# Shaping a minibinder interface against CueR

Target, the HTH-type transcriptional regulator CueR from Gammaproteobacteria: MNIGEAAKLTGLSDKTLRYYESIGLVSAKRSSNGYRLYTDKQIDELHFLASARQTGFTLDECKALLALLRDTNRHSRDVKAFVTDKLTKLDSQIAALSKMKQSLEQLSSRCNDNDDSQCAIIEGLSSNTLCSKEENNE

Starting design, an 89-residue minibinder with three helices: HHESEELKKIIKQLIKKALKMLQELKEKAKESGSEELVRDKAQELMMAIIKAQQSPSPEEQIELIVQLQQLIKKLQELLEFFEEEEEED

The site had three parts. Binder helix 3 lay against a basic and aromatic surface formed by target Lys15, Arg18 and Tyr19. Early in helix 2, binder Glu36 and Asp40 formed salt bridges with target Arg53. Farther along, that helix met a largely nonpolar patch around target Ala96 and Met100.

All structures and outcomes here came from computation, not from measurement. Each variant was built on the best design so far, the incumbent, and compared with it.

## Helices 2 and 3 across the site

Carrying Ser34Gly + Gln43Arg + Glu85Tyr, the binder was predicted to bind far worse than the starting design. Binder Glu85 had formed a salt bridge with target Arg18, whereas Tyr85 only grazed target Lys15. Binder position 34 exchanged packing against that lysine for a backbone hydrogen bond to target Ser13, and the new arginine brought positive charge near target Arg53. The pose shifted. A poorer charge match may have contributed, but the mutations could not be judged separately.

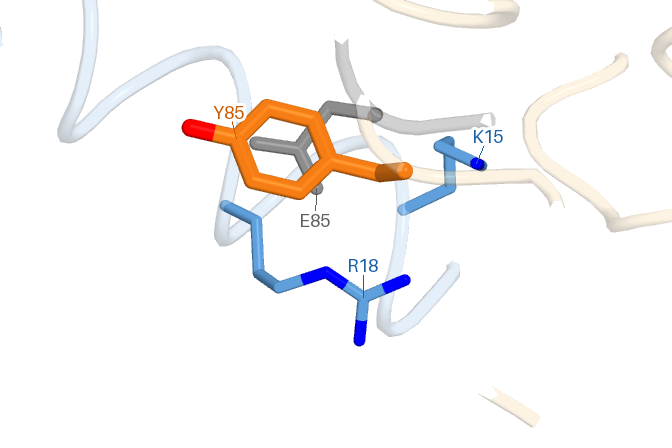
Glu85Tyr beside target Lys15 and Arg18, with the old side chain gray, the new one orange and target residues blue. These views use one predicted model apiece and draw its polar contacts as dashes; the description keeps to bonds found in a majority of the models.

Predicted affinity following Gln53Phe + Gln54Leu + Phe82Ile stayed about level, and the starting design remained the incumbent. Binder Gln53 had hardly reached the target, while Phe53 nestled against target Met100, Ser103, Leu104 and Leu125. Binder Leu54, however, lost the hydrogen bond to the backbone of target Ala96, and Ile82 met target Lys15 through a backbone hydrogen bond instead of packing. Gains and losses may have cancelled as the pose moved.

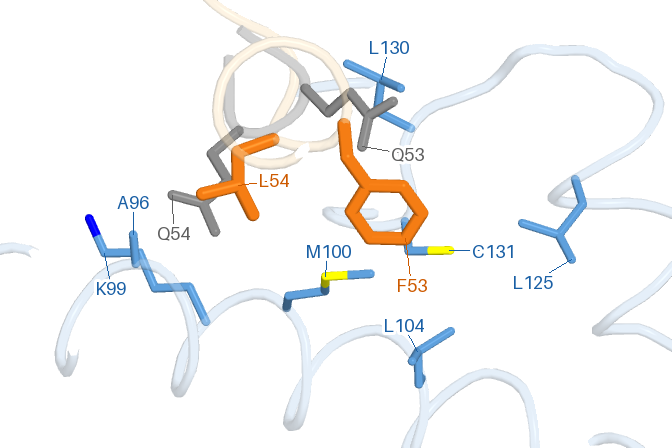
Gln53Phe + Gln54Leu among target residues including Ala96, Lys99, Met100, Leu104 and Leu125.

When the binder took on Ser34Asp + Asp40Gln + Gln54Tyr, the result was a large loss of predicted binding. The variant could not be placed reliably on the target, so no new contacts explained the loss. Binder Asp40 had engaged target Arg53, Thr58 and the backbone of Leu59, making removal of its charge one plausible cause.

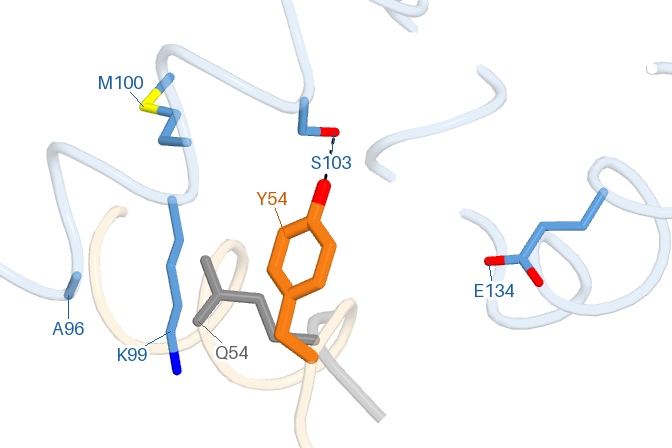
Gln54Tyr with target Ala96, Lys99, Met100, Ser103 and Glu134.

## The patch around target Met100

With Lys8Asn + Gln53Phe + Gln54Asn, the binder was predicted to bind better, and this variant became the incumbent. Binder Phe53 rested against target Met100 and Leu125. Unlike leucine, binder Asn54 preserved the hydrogen bond to the backbone of target Ala96, and it added others involving target Lys99 and Met100. Binder position 8 made no lasting contact. The benefit probably came from pairing an aromatic ring, which covered nonpolar side chains, with a short amide that could bond to backbone.

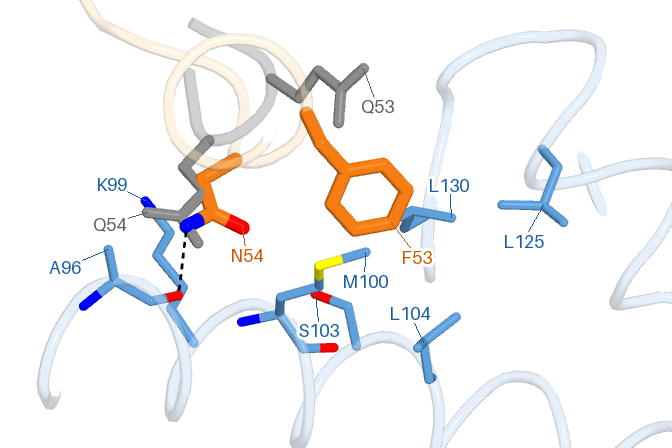
Gln53Phe + Gln54Asn with target residues including Ala96, Lys99, Met100 and Leu125.

Computed affinity increased following His1Ser + Lys12Gln + Ile50Val, and all three mutations were carried forward. Binder Gln12 lay against target Thr129, where lysine had made no stable contact. The smaller binder Val50 still reached target Ala96, Leu97 and Met100, while binder position 1 stayed off the interface. Elsewhere, binder Asp89 gained a salt bridge with target Arg18. No single mutation could be credited.

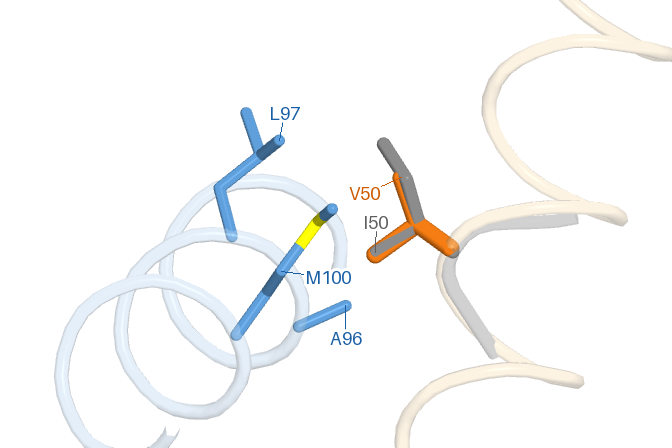
Ile50Val with target Ala96, Leu97 and Met100.

## The basic residues of the target

Introducing Ser32Asp + Arg39Gln + Ile49Lys produced essentially no change in modelled binding, so the incumbent stood. Binder Asp32 added a salt bridge to the existing contact with target Lys15. Binder Gln39 gave up arginine's packing and hydrogen bond with target Arg53, but also removed a close approach of like charges. Binder position 49 remained unengaged. These effects may have offset one another.

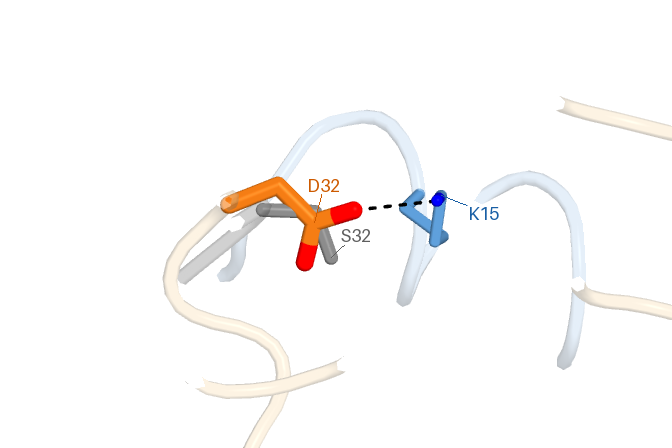
Ser32Asp beside target Lys15.

Carrying Glu36Lys + Glu87Met + Asp89Leu, the binder was expected to bind worse than the incumbent. Binder Lys36 kept a backbone hydrogen bond to target Arg53 but lost the salt bridge, along with the hydrogen bond to target Tyr20. Binder Met87 lost salt bridges to target Arg30 and Arg36, and binder Leu89 traded one with target Arg18 for contact with target Tyr35. Stripping acids from opposite an arginine-rich surface was the likely cause.

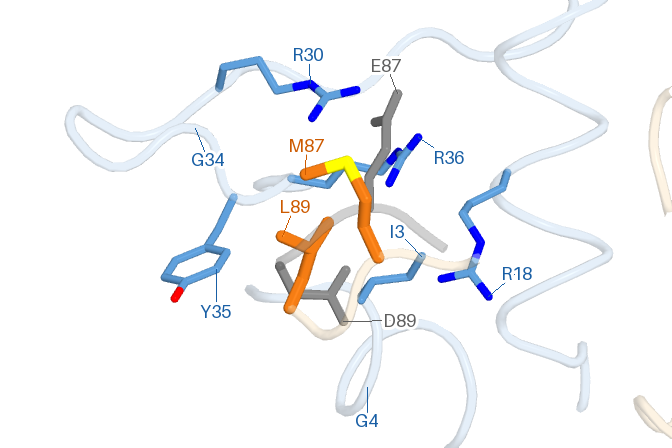
Glu87Met + Asp89Leu with target residues including Ile3, Arg18, Arg30, Tyr35 and Arg36.

## The edges near target Ala96 and Ser13

Predicted affinity rose following Ile11Val + Lys41Pro + Lys51Tyr, and the variant replaced the incumbent. Binder Tyr51 settled against target Ala96, where lysine had found no steady partner, plausibly extending the nonpolar interface. Neither Val11 nor Pro41 of the binder held a target contact. Proline tends to bend helices and could have acted indirectly: binder Ser34 gained a hydrogen bond to target Ser13, while binder Leu37 lost its packing against target Tyr20.

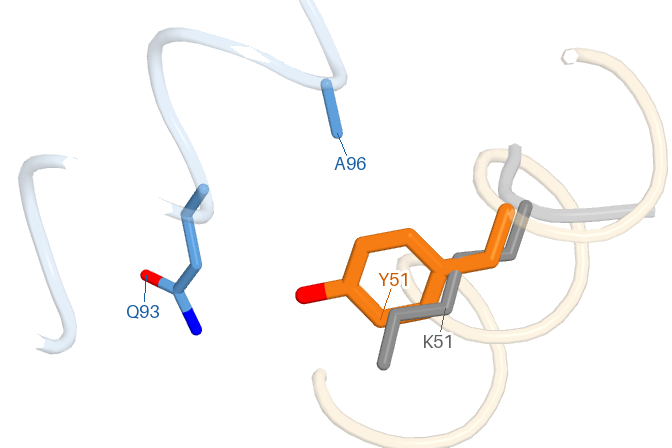
Lys51Tyr with target Gln93 and Ala96.

Once the binder took on Gly33Asp + Pro56Glu + Gln69Glu, predicted binding was about the same, and the mutations were not kept. Binder Asp33 turned a glancing contact with target Ser13 into a backbone hydrogen bond, and binder Glu56 formed a new salt bridge with target Lys99. Binder position 69 had no partner, and binder Met47 lost contact with target Leu97. Polar contacts made from loops compete with water, which may have limited their value.

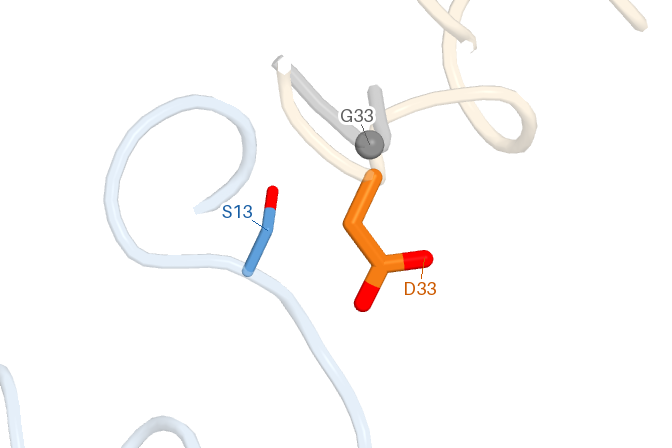
Gly33Asp beside target Ser13.

Bearing Glu5Arg + Gly33Asp + Glu59Ala, the binder was computed to bind much like the incumbent, which was retained. Binder Asp33 again bonded to target Ser13, and binder Met47 again parted from target Leu97. Neither of the other new residues engaged the target steadily. Seen now in different company, Gly33Asp appeared to offer little net benefit.

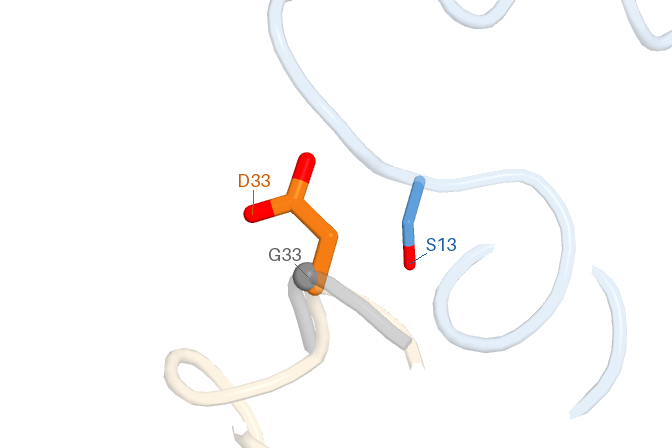
Gly33Asp in this variant, with target Ser13.

## The two ends of helix 2

Modelled affinity decreased following Glu36Ile + Phe53Gln + Glu86Asn. Binder Ile36 leaned on target Thr16 but could not reproduce glutamate's salt bridge to target Arg53 or its hydrogen bond to target Tyr20. Binder Gln53 only brushed target Met100, vacating the surface that phenylalanine had covered. A new hydrogen bond from binder Asn86 to target Lys15 evidently did not compensate. The loss could have come from either end of helix 2, or both.

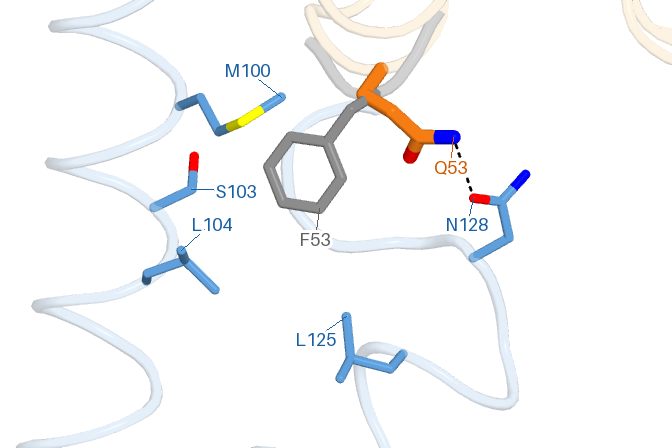
Phe53Gln with target Met100, Ser103, Leu104, Leu125 and Asn128.

## The target Tyr19 surface and the binder loops

Taking on Phe81His + Glu85Tyr + Glu86Pro left predicted binding about unchanged and the incumbent in place. Binder His81 retained phenylalanine's packing against target Arg18 and Tyr19 and hydrogen-bonded to target Lys15. Binder Tyr85 lost the salt bridge to target Arg18, which binder Pro86 scarcely reached. That bridge thus seemed dispensable here, suggesting that Glu85Tyr alone might not explain the first variant's large loss.

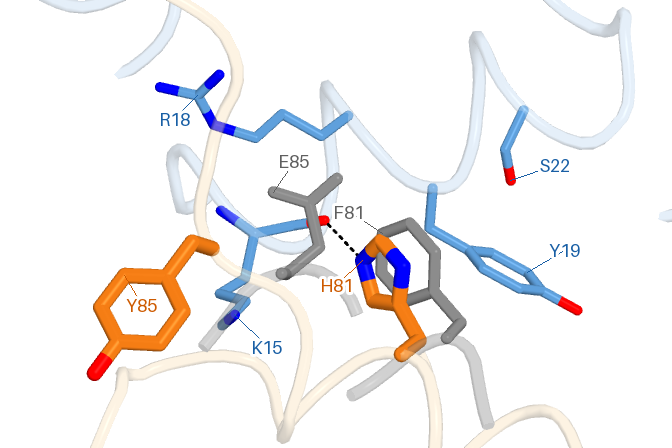
Phe81His + Glu85Tyr with target Lys15, Arg18, Tyr19 and Ser22.

Carrying Ser4Met + Met21Leu + Pro56Glu, the binder was predicted to bind like the incumbent and did not displace it. Binder positions 4 and 21 lay outside the interface. Binder Glu56 again paired with target Lys99 but also approached the like-charged target Glu134. This repulsion, and lost packing between binder Met47 and target Leu97, may have balanced the gains, which included a salt bridge from binder Glu86 to target Lys15.

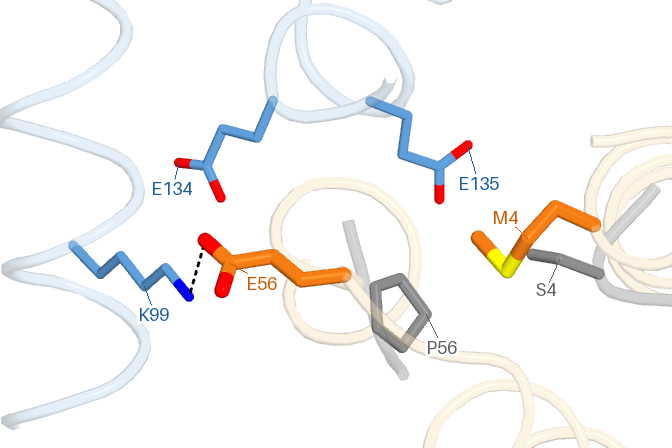
Ser4Met + Pro56Glu with target Lys99, Glu134 and Glu135.

Expected affinity was maintained following Lys16Met + Leu78Phe + Phe82Tyr, and the incumbent stayed. Binder Phe78 and Tyr82 lay against target Tyr19 and Lys15, respectively, just as their predecessors had, and binder position 16 remained free. Among other small rearrangements, binder Glu36 lost its hydrogen bond to target Tyr20 while keeping its salt bridge to target Arg53, hinting that the charge pair mattered more.

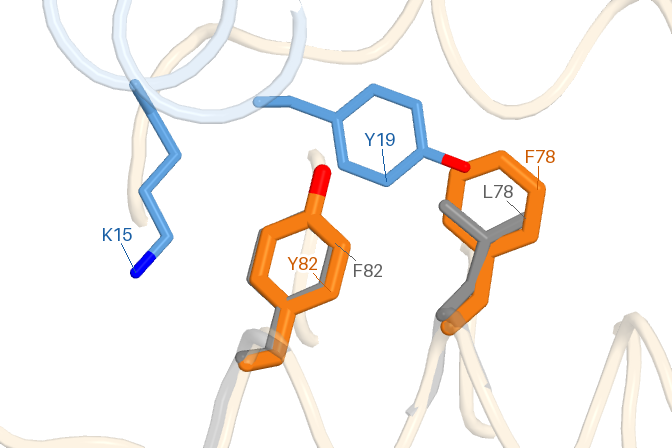
Leu78Phe + Phe82Tyr with target Lys15 and Tyr19.

## Target Arg53 and the periphery

When the binder acquired Leu19Ile + Glu36Lys + Arg39Lys, the result was a loss of predicted binding. Binder Lys36 found a hydrogen bond to the backbone of target Gly11 but forfeited glutamate's side-chain bonds to target Arg53 and Tyr20. Binder Lys39 still bonded to the backbone of target Arg53, though without arginine's packing, and binder position 19 made no stable contact. Charge reversal at binder position 36 was again a likely contributor.

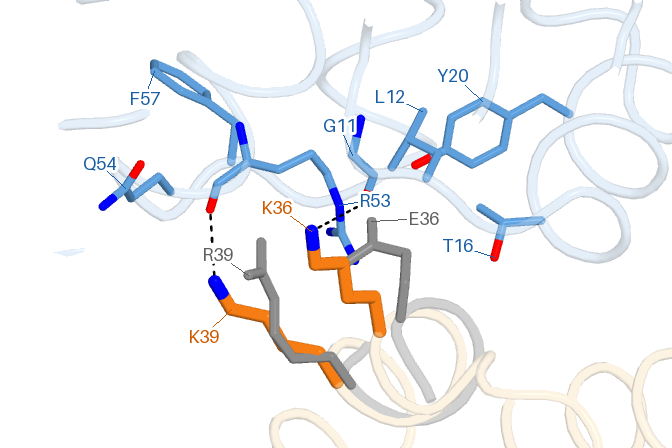
Glu36Lys + Arg39Lys with target residues including Gly11, Thr16, Tyr20 and Arg53.

With Lys16Gln + Val66Ala + Glu88Ala, the binder was modelled to bind about as well as the incumbent, which was kept. None of these positions held a persistent target contact before or after mutation, consistent with the unchanged outcome.

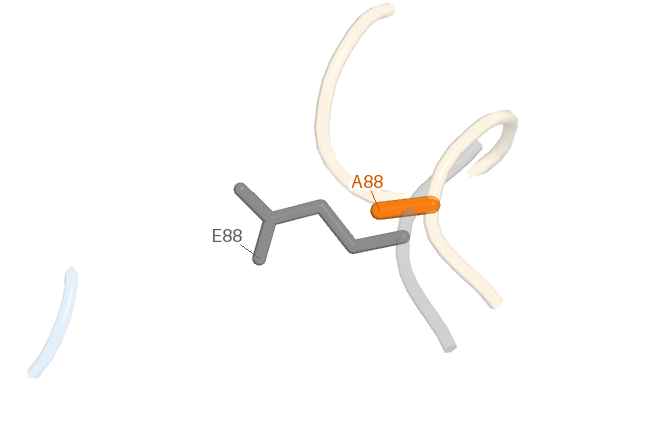
Glu88Ala, with no target residue near enough to be drawn.

## The interface as a whole

The best design carried His1Ser + Lys8Asn + Ile11Val + Lys12Gln + Lys41Pro + Ile50Val + Lys51Tyr + Gln53Phe + Gln54Asn. Its interface was modelled with confidence, and it was predicted to bind far better than the starting design.

Final sequence: SHESEELNKIVQQLIKKALKMLQELKEKAKESGSEELVRDPAQELMMAIVYAFNSPSPEEQIELIVQLQQLIKKLQELLEFFEEEEEED

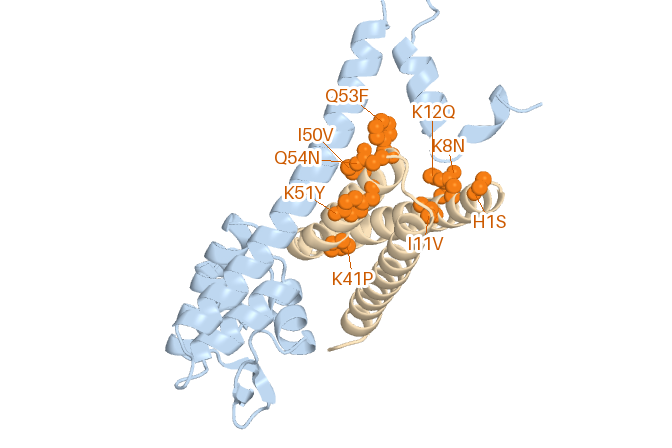
The final complex, with the target pale blue, the binder pale orange and side chains that differ from the start as orange spheres.

The predictions favored a binder whose helix 2 was acidic at one end and largely nonpolar at the other. At the acidic end, binder Glu36 and Asp40 paired with target Arg53. At the other, binder Met47, Val50, Tyr51 and Phe53 covered target Ala96, Leu97, Met100, Leu104 and Leu125, while the short amide of binder Asn54 bonded to the target backbone. Binder helix 3 appeared more permissive, accepting leucine or phenylalanine at 78 and alternative rings at 81 and 82 against target Lys15, Arg18 and Tyr19. Because mutations always came in groups, these assignments remained inferences.

Extra polar contacts from binder positions 32, 33 and 56 brought no evident gain. The predictions disfavored every variant that replaced binder Glu36, including the one that also removed the ring at binder position 53. They strongly disfavored both variants that replaced binder Ser34, though one of these also neutralized binder Asp40 and the other put an arginine near target Arg53. The design they supported kept acids facing target Arg53, avoided added positive charge there, and met the target Met100 patch with aromatic rings beside a hydrogen-bonding amide.